# Mutating a nanobody against the NADH:ubiquinone oxidoreductase 24 kD subunit

The target was the 24 kD subunit of NADH:ubiquinone oxidoreductase from Bacillota, or possibly one domain of it.

Target sequence: MLVIQICVGSSCFLRGSREVIETVEKLINHYRLDDVVVLKGSFCMEHCNDGVTLKIGDKTFTGVNRESITGLFEKEVFEQLYGVKNDEPDQHK

Starting nanobody, numbered sequentially rather than by an antibody scheme: QVQLVETGGGLVQPGGSLRLSCTASGFIFYLLDKTWYRQAPGKQRELVAVIEWFDNNPNYTDSVRGRFTISRDNTKNMVYLQMNSLKPEDTAVYYCNVEGSESWGQGTQVTVSS

Folding the sequences together gives this model.
Amino acid sequence: MLVIQICVGSSCFLRGSREVIETVEKLINHYRLDDVVVLKGSFCMEHCNDGVTLKIGDKTFTGVNRESITGLFEKEVFEQLYGVKNDEPDQHK
Amino acid sequence: QVQLVETGGGLVQPGGSLRLSCTASGFIFYLLDKTWYRQAPGKQRELVAVIEWFDNNPNYTDSVRGRFTISRDNTKNMVYLQMNSLKPEDTAVYYCNVEGSESWGQGTQVTVSS
Repeated sequence: MLVIQICVGSSCFLRGSREVIETVEKLINHYRLDDVVVLKGSFCMEHCNDGVTLKIGDKTFTGVNRESITGLFEKEVFEQLYGVKNDEPDQHK
Repeated sequence: QVQLVETGGGLVQPGGSLRLSCTASGFIFYLLDKTWYRQAPGKQRELVAVIEWFDNNPNYTDSVRGRFTISRDNTKNMVYLQMNSLKPEDTAVYYCNVEGSESWGQGTQVTVSS
């Protein structure tokens, strides 16, 4: 079971954690991952100055928003579930 | 900010039943473990029941096991406490909360008395 933790504190709530949560929930349903991925809230991850903080498995991601969450989910969730070797982002930009 | 609102308390005779409700605003409530606590006058606040955010596996303090039932409705952002076979020693203000929160609601008074 892969756990996605999202900061639900007041600062993250004001910076759009609800929209990020809703998108994650839609993606889990879309890819039929309900039995292998679970979403959990946490207060202890409040570093949300420029976006929402998430933890996917053991990896922490800051600055996440409605625009970036889909790409992050598709890359990291499938990499961690299926062992794909895609841990290097594009470096040419 | 975070707000928790408890309802459903009241005056009831020993052996009676009450159902408490809890709602939250200002944060994402359904993704957190939910708890009920109670506090009698002049006593420390004590844990009553816990339910984890993703399953239906509740846990209870020994004095209420078999009489109280915690449940949740994630679509409504609600948690409940069904209290049966109430005793005078259950008299307290009842509070809901969530894992990691330091904010408290006003609570709801439960009084079991003749």

All structures and binding outcomes here are computed predictions, with no affinity measurements behind them.

1. I28P, in CDR1, increased predicted affinity over the starting design. The original nanobody could not be placed reliably on the target, whereas P28 now rested against target V8, F13 and I21. Proline's compact ring may suit this nonpolar patch while also restraining the loop. This design became the running best.

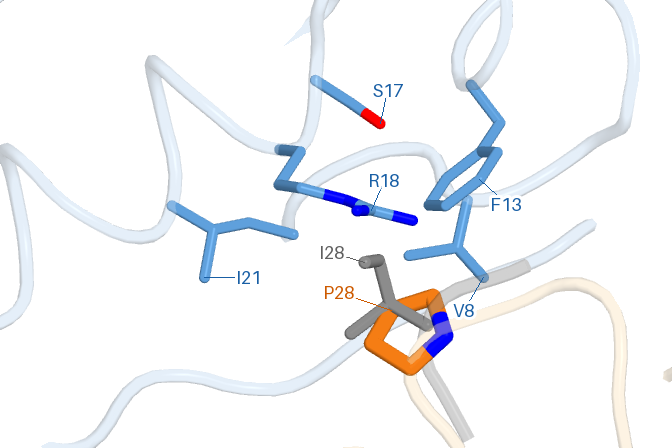
I28P near target V8, F13 and I21, with the old side chain in gray, the new one in orange and target residues in blue. These views use one predicted model apiece and draw its polar contacts as dashes; some don't hold up in repeat predictions, and the text doesn't count them.

2. With V98W/E99M in CDR3, predicted affinity fell sharply. V98 had lain against target F43, and E99 had formed a salt bridge with target K40; the mutant had no dependable binding mode. Crowding by tryptophan or loss of the negative charge could be responsible, and neither mutation was kept.

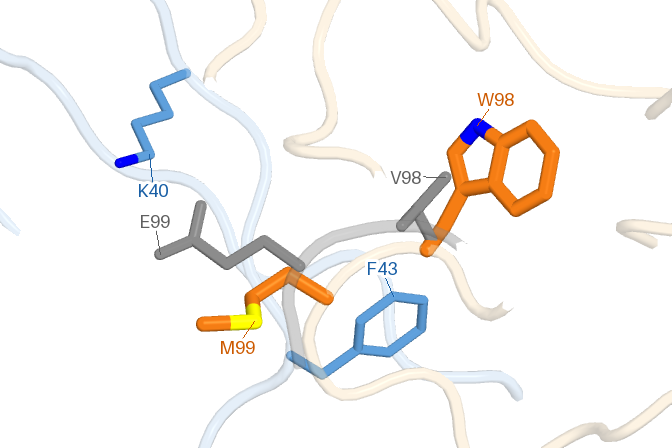
V98W/E99M beside target K40 and F43.

3. Y30M, in CDR1, made the modelled interface deteriorate severely. Y30 had leaned on E25 in a target helix and hydrogen-bonded to it. Methionine has no hydroxyl to offer a carboxylate, which may explain why the complex became uncertain. Tyrosine stayed.

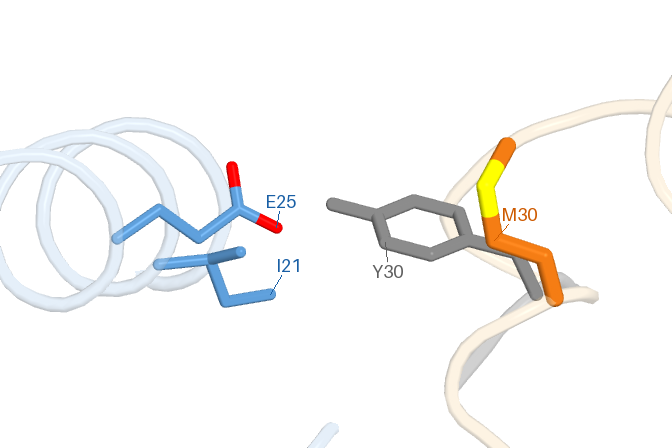
Y30M with target I21 and E25.

4. The CDR1 mutation L31Y greatly decreased predicted affinity. L31 had fitted against target I21 and L39, where a helix meets a strand, while its backbone hydrogen-bonded to that of target G41. No reliable placement survived, suggesting that this site needs leucine's particular size and shape.

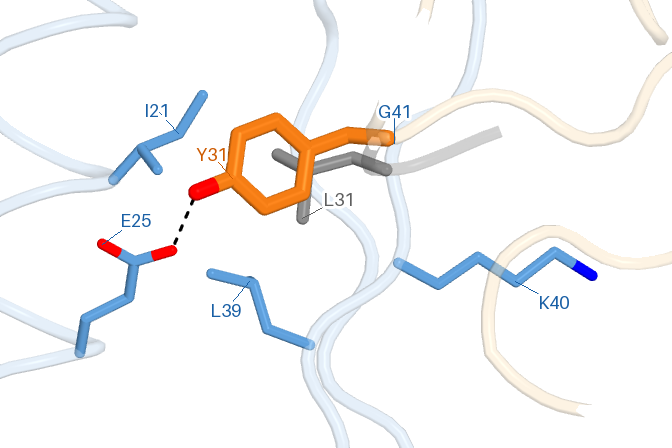
L31Y among target I21, L39 and G41.

5. Predicted affinity decreased with F27L/Y30R/E99D/G100R, spanning CDR1 and CDR3. Previously, F27 had met target F43, G100 had grazed the same ring, and Y30 and E99 had paired with target E25 and K40, respectively. Although R30 and D99 offered charges complementary to those partners, the complex was poorly defined. No single mutation could be blamed, and all were dropped.

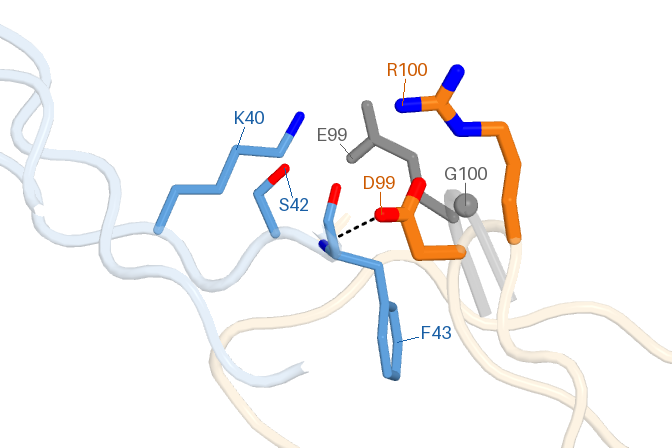
The E99D and G100R mutations near target K40, S42 and F43.

6. L32V/E52D improved the modelled interface. In CDR1, L32 had reached target V8, G41 and F43, while the smaller valine contacted only G41. In CDR2, neither E52 nor D52 engaged the target consistently. The contacts did not explain the gain, but both mutations passed into the running best.

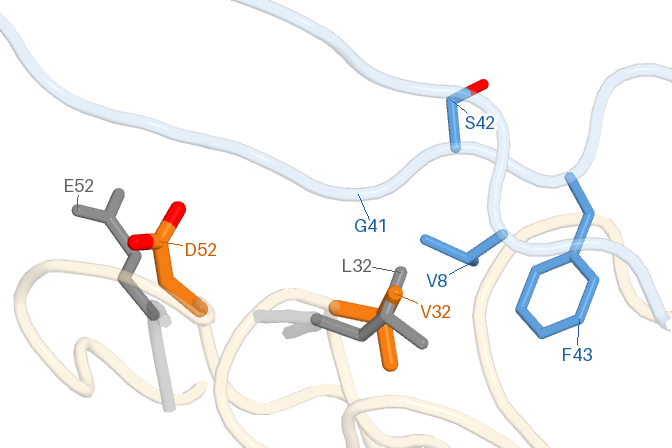
L32V/E52D, with target V8, G41 and F43.

7. G26F/Y30F/L31S/W53F lowered predicted affinity steeply and left the binding mode unresolved. In CDR1, it added bulk where G26 had brushed target F13, removed the Y30 hydroxyl suited to target E25, and put a small polar residue in place of L31 against target I21 and L39. In CDR2, it shrank the ring lying over target V38 and K40. Any of these might have contributed.

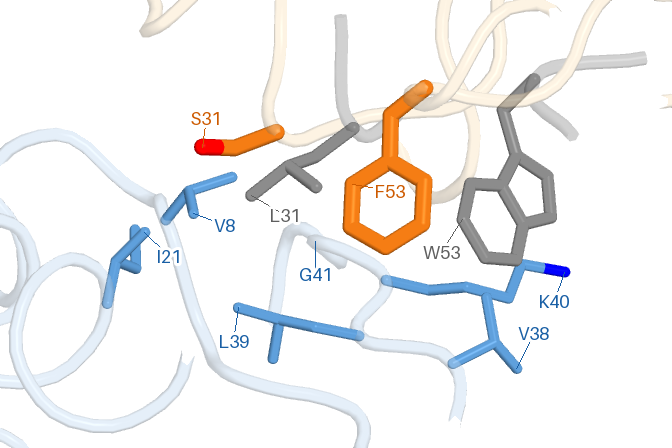
The L31S and W53F mutations near target I21, V38, L39 and K40.

8. V32I left predicted affinity essentially unchanged. Isoleucine kept this CDR1 position's contact with target G41 and also reached target F43. The site evidently had room for another carbon, but the added contact brought no clear benefit, so the running best retained valine.

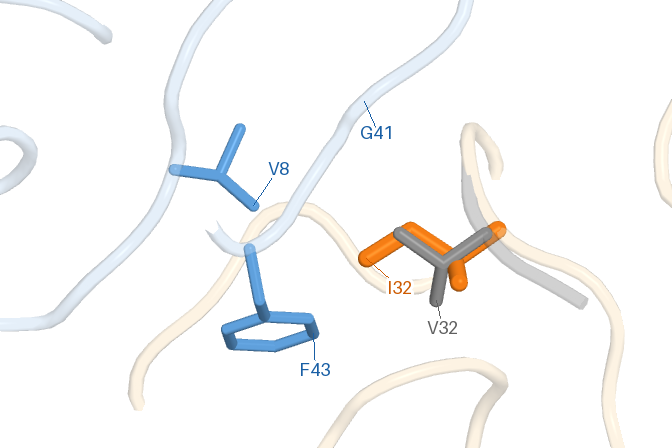
V32I next to target G41 and F43.

9. The modelled interface deteriorated badly with Y30H/L31I/F54D/G100S, which touched all three CDRs. The mutations altered the hydrogen-bond partner of target E25, the fit against target I21 and L39, and the glycine beside target F43. They also put a charge where F54 had covered the nonpolar target residues M1 and V38. The mutant could not be positioned with confidence, and the cause could not be narrowed down.

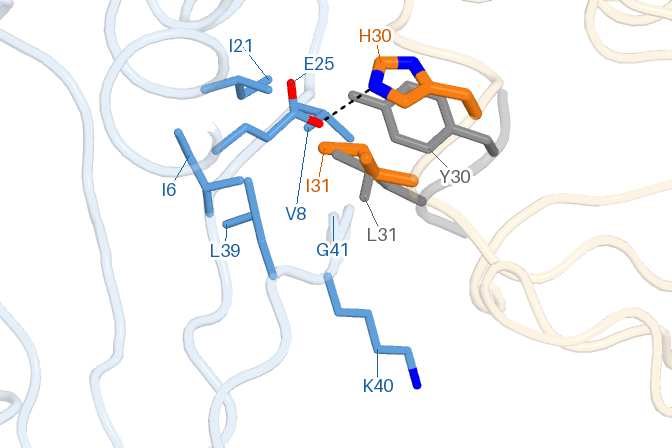
The Y30H and L31I mutations with target I21, E25 and L39.

10. P28Y caused a large decrease in predicted affinity. Tyrosine still touched target I21 and made a new hydrogen bond to the backbone of target R18. However, proline's contacts with target V8 and F13 disappeared, as did the contact between binder F27 and target F43. Replacing proline probably disturbed the seating of CDR1, at a cost the hydrogen bond could not repay.

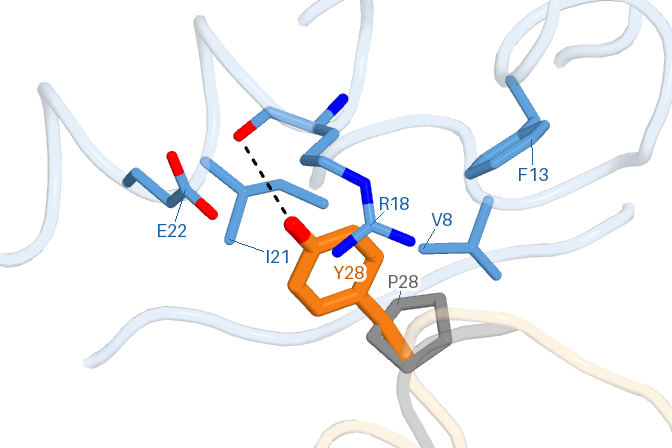
P28Y near target V8, F13, R18 and I21.

11. Predicted affinity also dropped markedly with F27W. This CDR1 phenylalanine had rested against F43 in a target loop, and with tryptophan the model found no convincing complex. Aromatic character alone was apparently insufficient; the site may favor phenylalanine's exact shape.

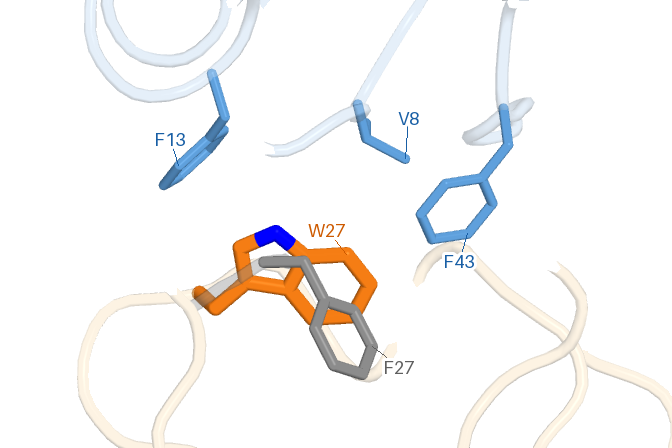
F27W with target V8, F13 and F43.

12. L31I, now made alone, sharply decreased predicted affinity. The leucine had contacted target I21 and L39 and bonded through its backbone to target G41, but its isomer gave no trustworthy binding mode. Since the two are alike in size and hydrophobicity, shape probably mattered: isoleucine branches closer to the backbone and could disturb either interaction.

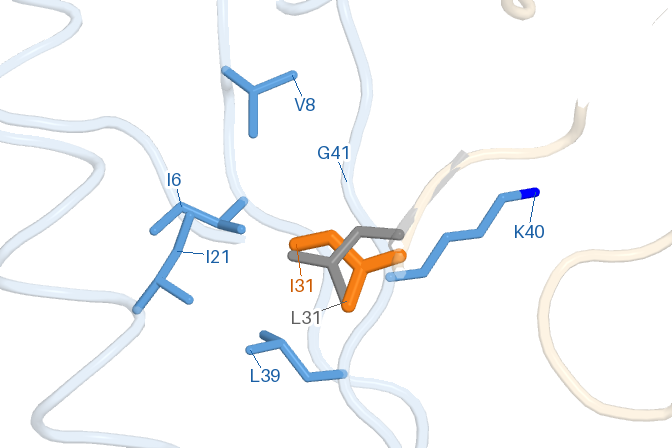
L31I among target I21, L39 and G41.

13. P28I restored the starting residue, and the modelled interface deteriorated greatly. Proline's fit against target V8, F13 and I21 gave way to an uncertain placement. Isoleucine is also nonpolar, so proline's advantage more likely lay in its ring shape or its hold on the CDR1 backbone.

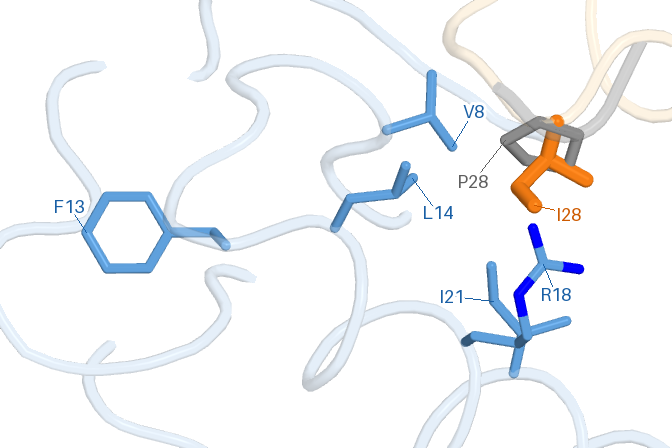
P28I beside target V8, F13 and I21.

14. For P28D/L31I/W53Q/S101T, predicted affinity was far below that of the running best, and the complex was ill defined. Aspartate brought charge to the nonpolar patch at target V8, F13 and I21. Glutamine replaced the ring over target V38 and K40, and threonine enlarged a CDR3 residue touching target F43. L31I had been very damaging alone, so the result said little about the other mutations.

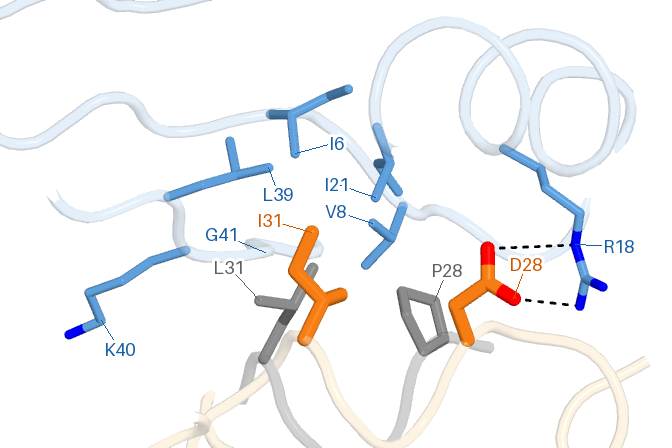
The P28D and L31I mutations near target V8, I21 and L39.

15. K34M, in CDR1, raised predicted affinity. Neither lysine nor methionine made a persistent contact with the target, so any explanation had to be indirect. Removing a positive charge may have helped the nanobody approach target K40, or methionine may have supported the loop better. The mutation joined the running best.

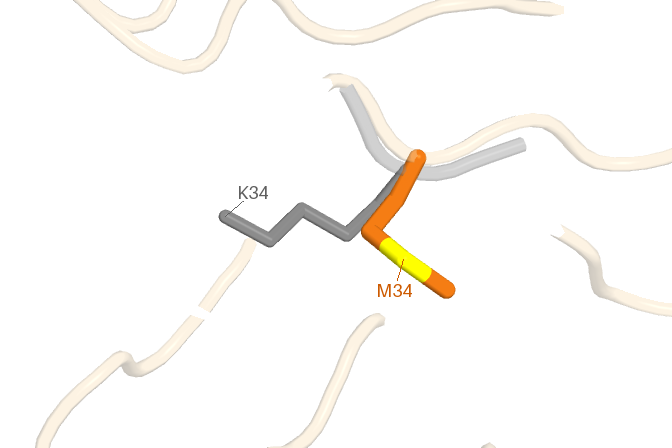
K34M, with no target residue close enough to be drawn.

16. W53S/F54H/S101N/E102D improved the modelled interface. In CDR2, W53 had covered target V38 and K40 and hydrogen-bonded to the backbone of target L39, whereas serine only skimmed K40. H54 kept phenylalanine's contact with target V38 but not with M1. In CDR3, N101 touched target F43 as serine had, and position 102 still had no lasting partner. Meanwhile, binder D52 gained a salt bridge with target K40, perhaps because the smaller residue at 53 made room. The four mutations were carried forward together, with none individually credited.

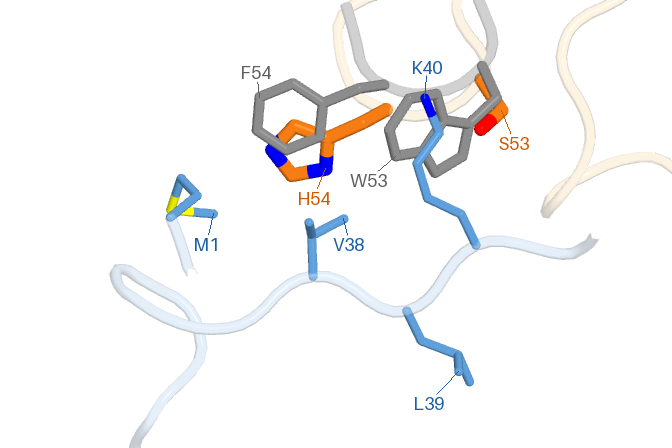
The W53S and F54H mutations near target M1, V38, L39 and K40.

17. L31G/G100R brought a steep decrease in predicted affinity, with no credible placement on the target. Glycine removed the CDR1 side chain that had met target I21, L39 and K40, and probably loosened the backbone bonded to target G41. Arginine added bulk and charge in CDR3 beside target F43. Either could have been harmful, and both were discarded.

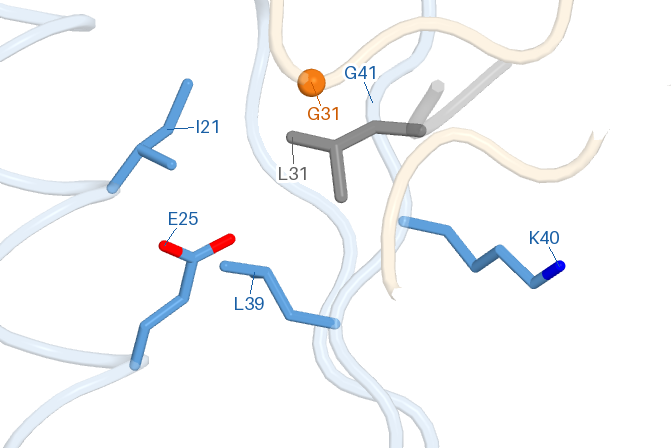
The L31G mutation with target I21, L39, K40 and G41.

18. Under F27M/P28R/L31A/V32S, the modelled interface deteriorated drastically. In the running best, these CDR1 residues had formed a largely nonpolar surface: F27 against target F43, P28 against V8, L31 against I21, L39 and K40, and V32 against G41 and F43. The replacements were more flexible, smaller or more polar, which together may explain why the binding mode was lost.

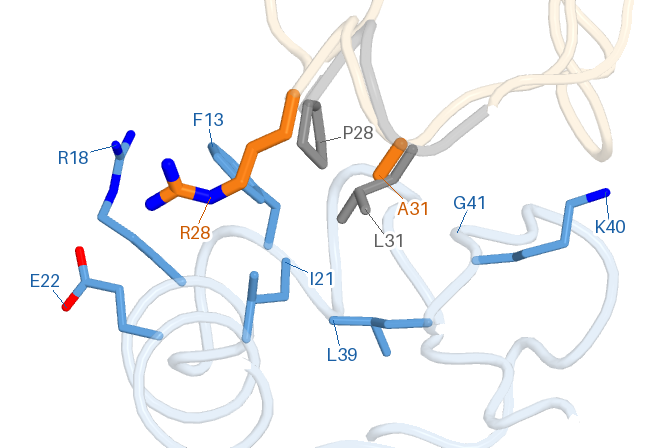
The P28R and L31A mutations, laid onto the earlier design's pose, near target R18, I21 and L39.

The best design overall was design 16, carrying I28P/L32V/K34M/E52D/W53S/F54H/S101N/E102D. Its interface was modelled with confidence, and its predicted affinity was far above that of the starting nanobody.

Final sequence: QVQLVETGGGLVQPGGSLRLSCTASGFPFYLVDMTWYRQAPGKQRELVAVIDSHDNNPNYTDSVRGRFTISRDNTKNMVYLQMNSLKPEDTAVYYCNVEGNDSWGQGTQVTVSS

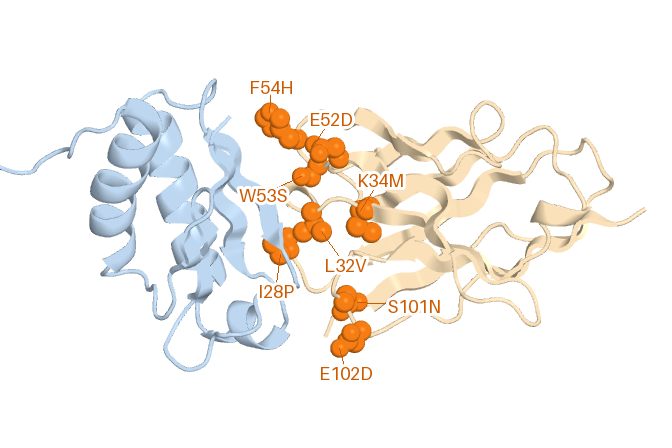
The final complex, with the target in pale blue, the nanobody in pale orange and side chains that differ from the start as orange spheres.

The predictions favor a closely fitted CDR1. They call for phenylalanine at binder position 27 against target F43, proline at 28 by target V8, and tyrosine at 30 to hydrogen-bond with target E25. Leucine at 31 suits target I21 and L39, with its backbone bonded to target G41. Position 32 accepts valine or isoleucine, and methionine is preferred to lysine at 34 despite making no steady contact.

Around this core, the models favor acidic partners for target K40, supplied in the final design by D33 and D52. Target F43 is further enclosed by framework V2 and by V98 and N101 of CDR3. Binder H54 covers target V38, and a large aromatic residue at 53 appears dispensable.

The main thing to avoid is reshaping binder positions 27, 28, 30 and 31. Every design that replaced F27, P28, Y30 or L31 lost predicted affinity, even when the mutation was conservative or added a hydrogen bond.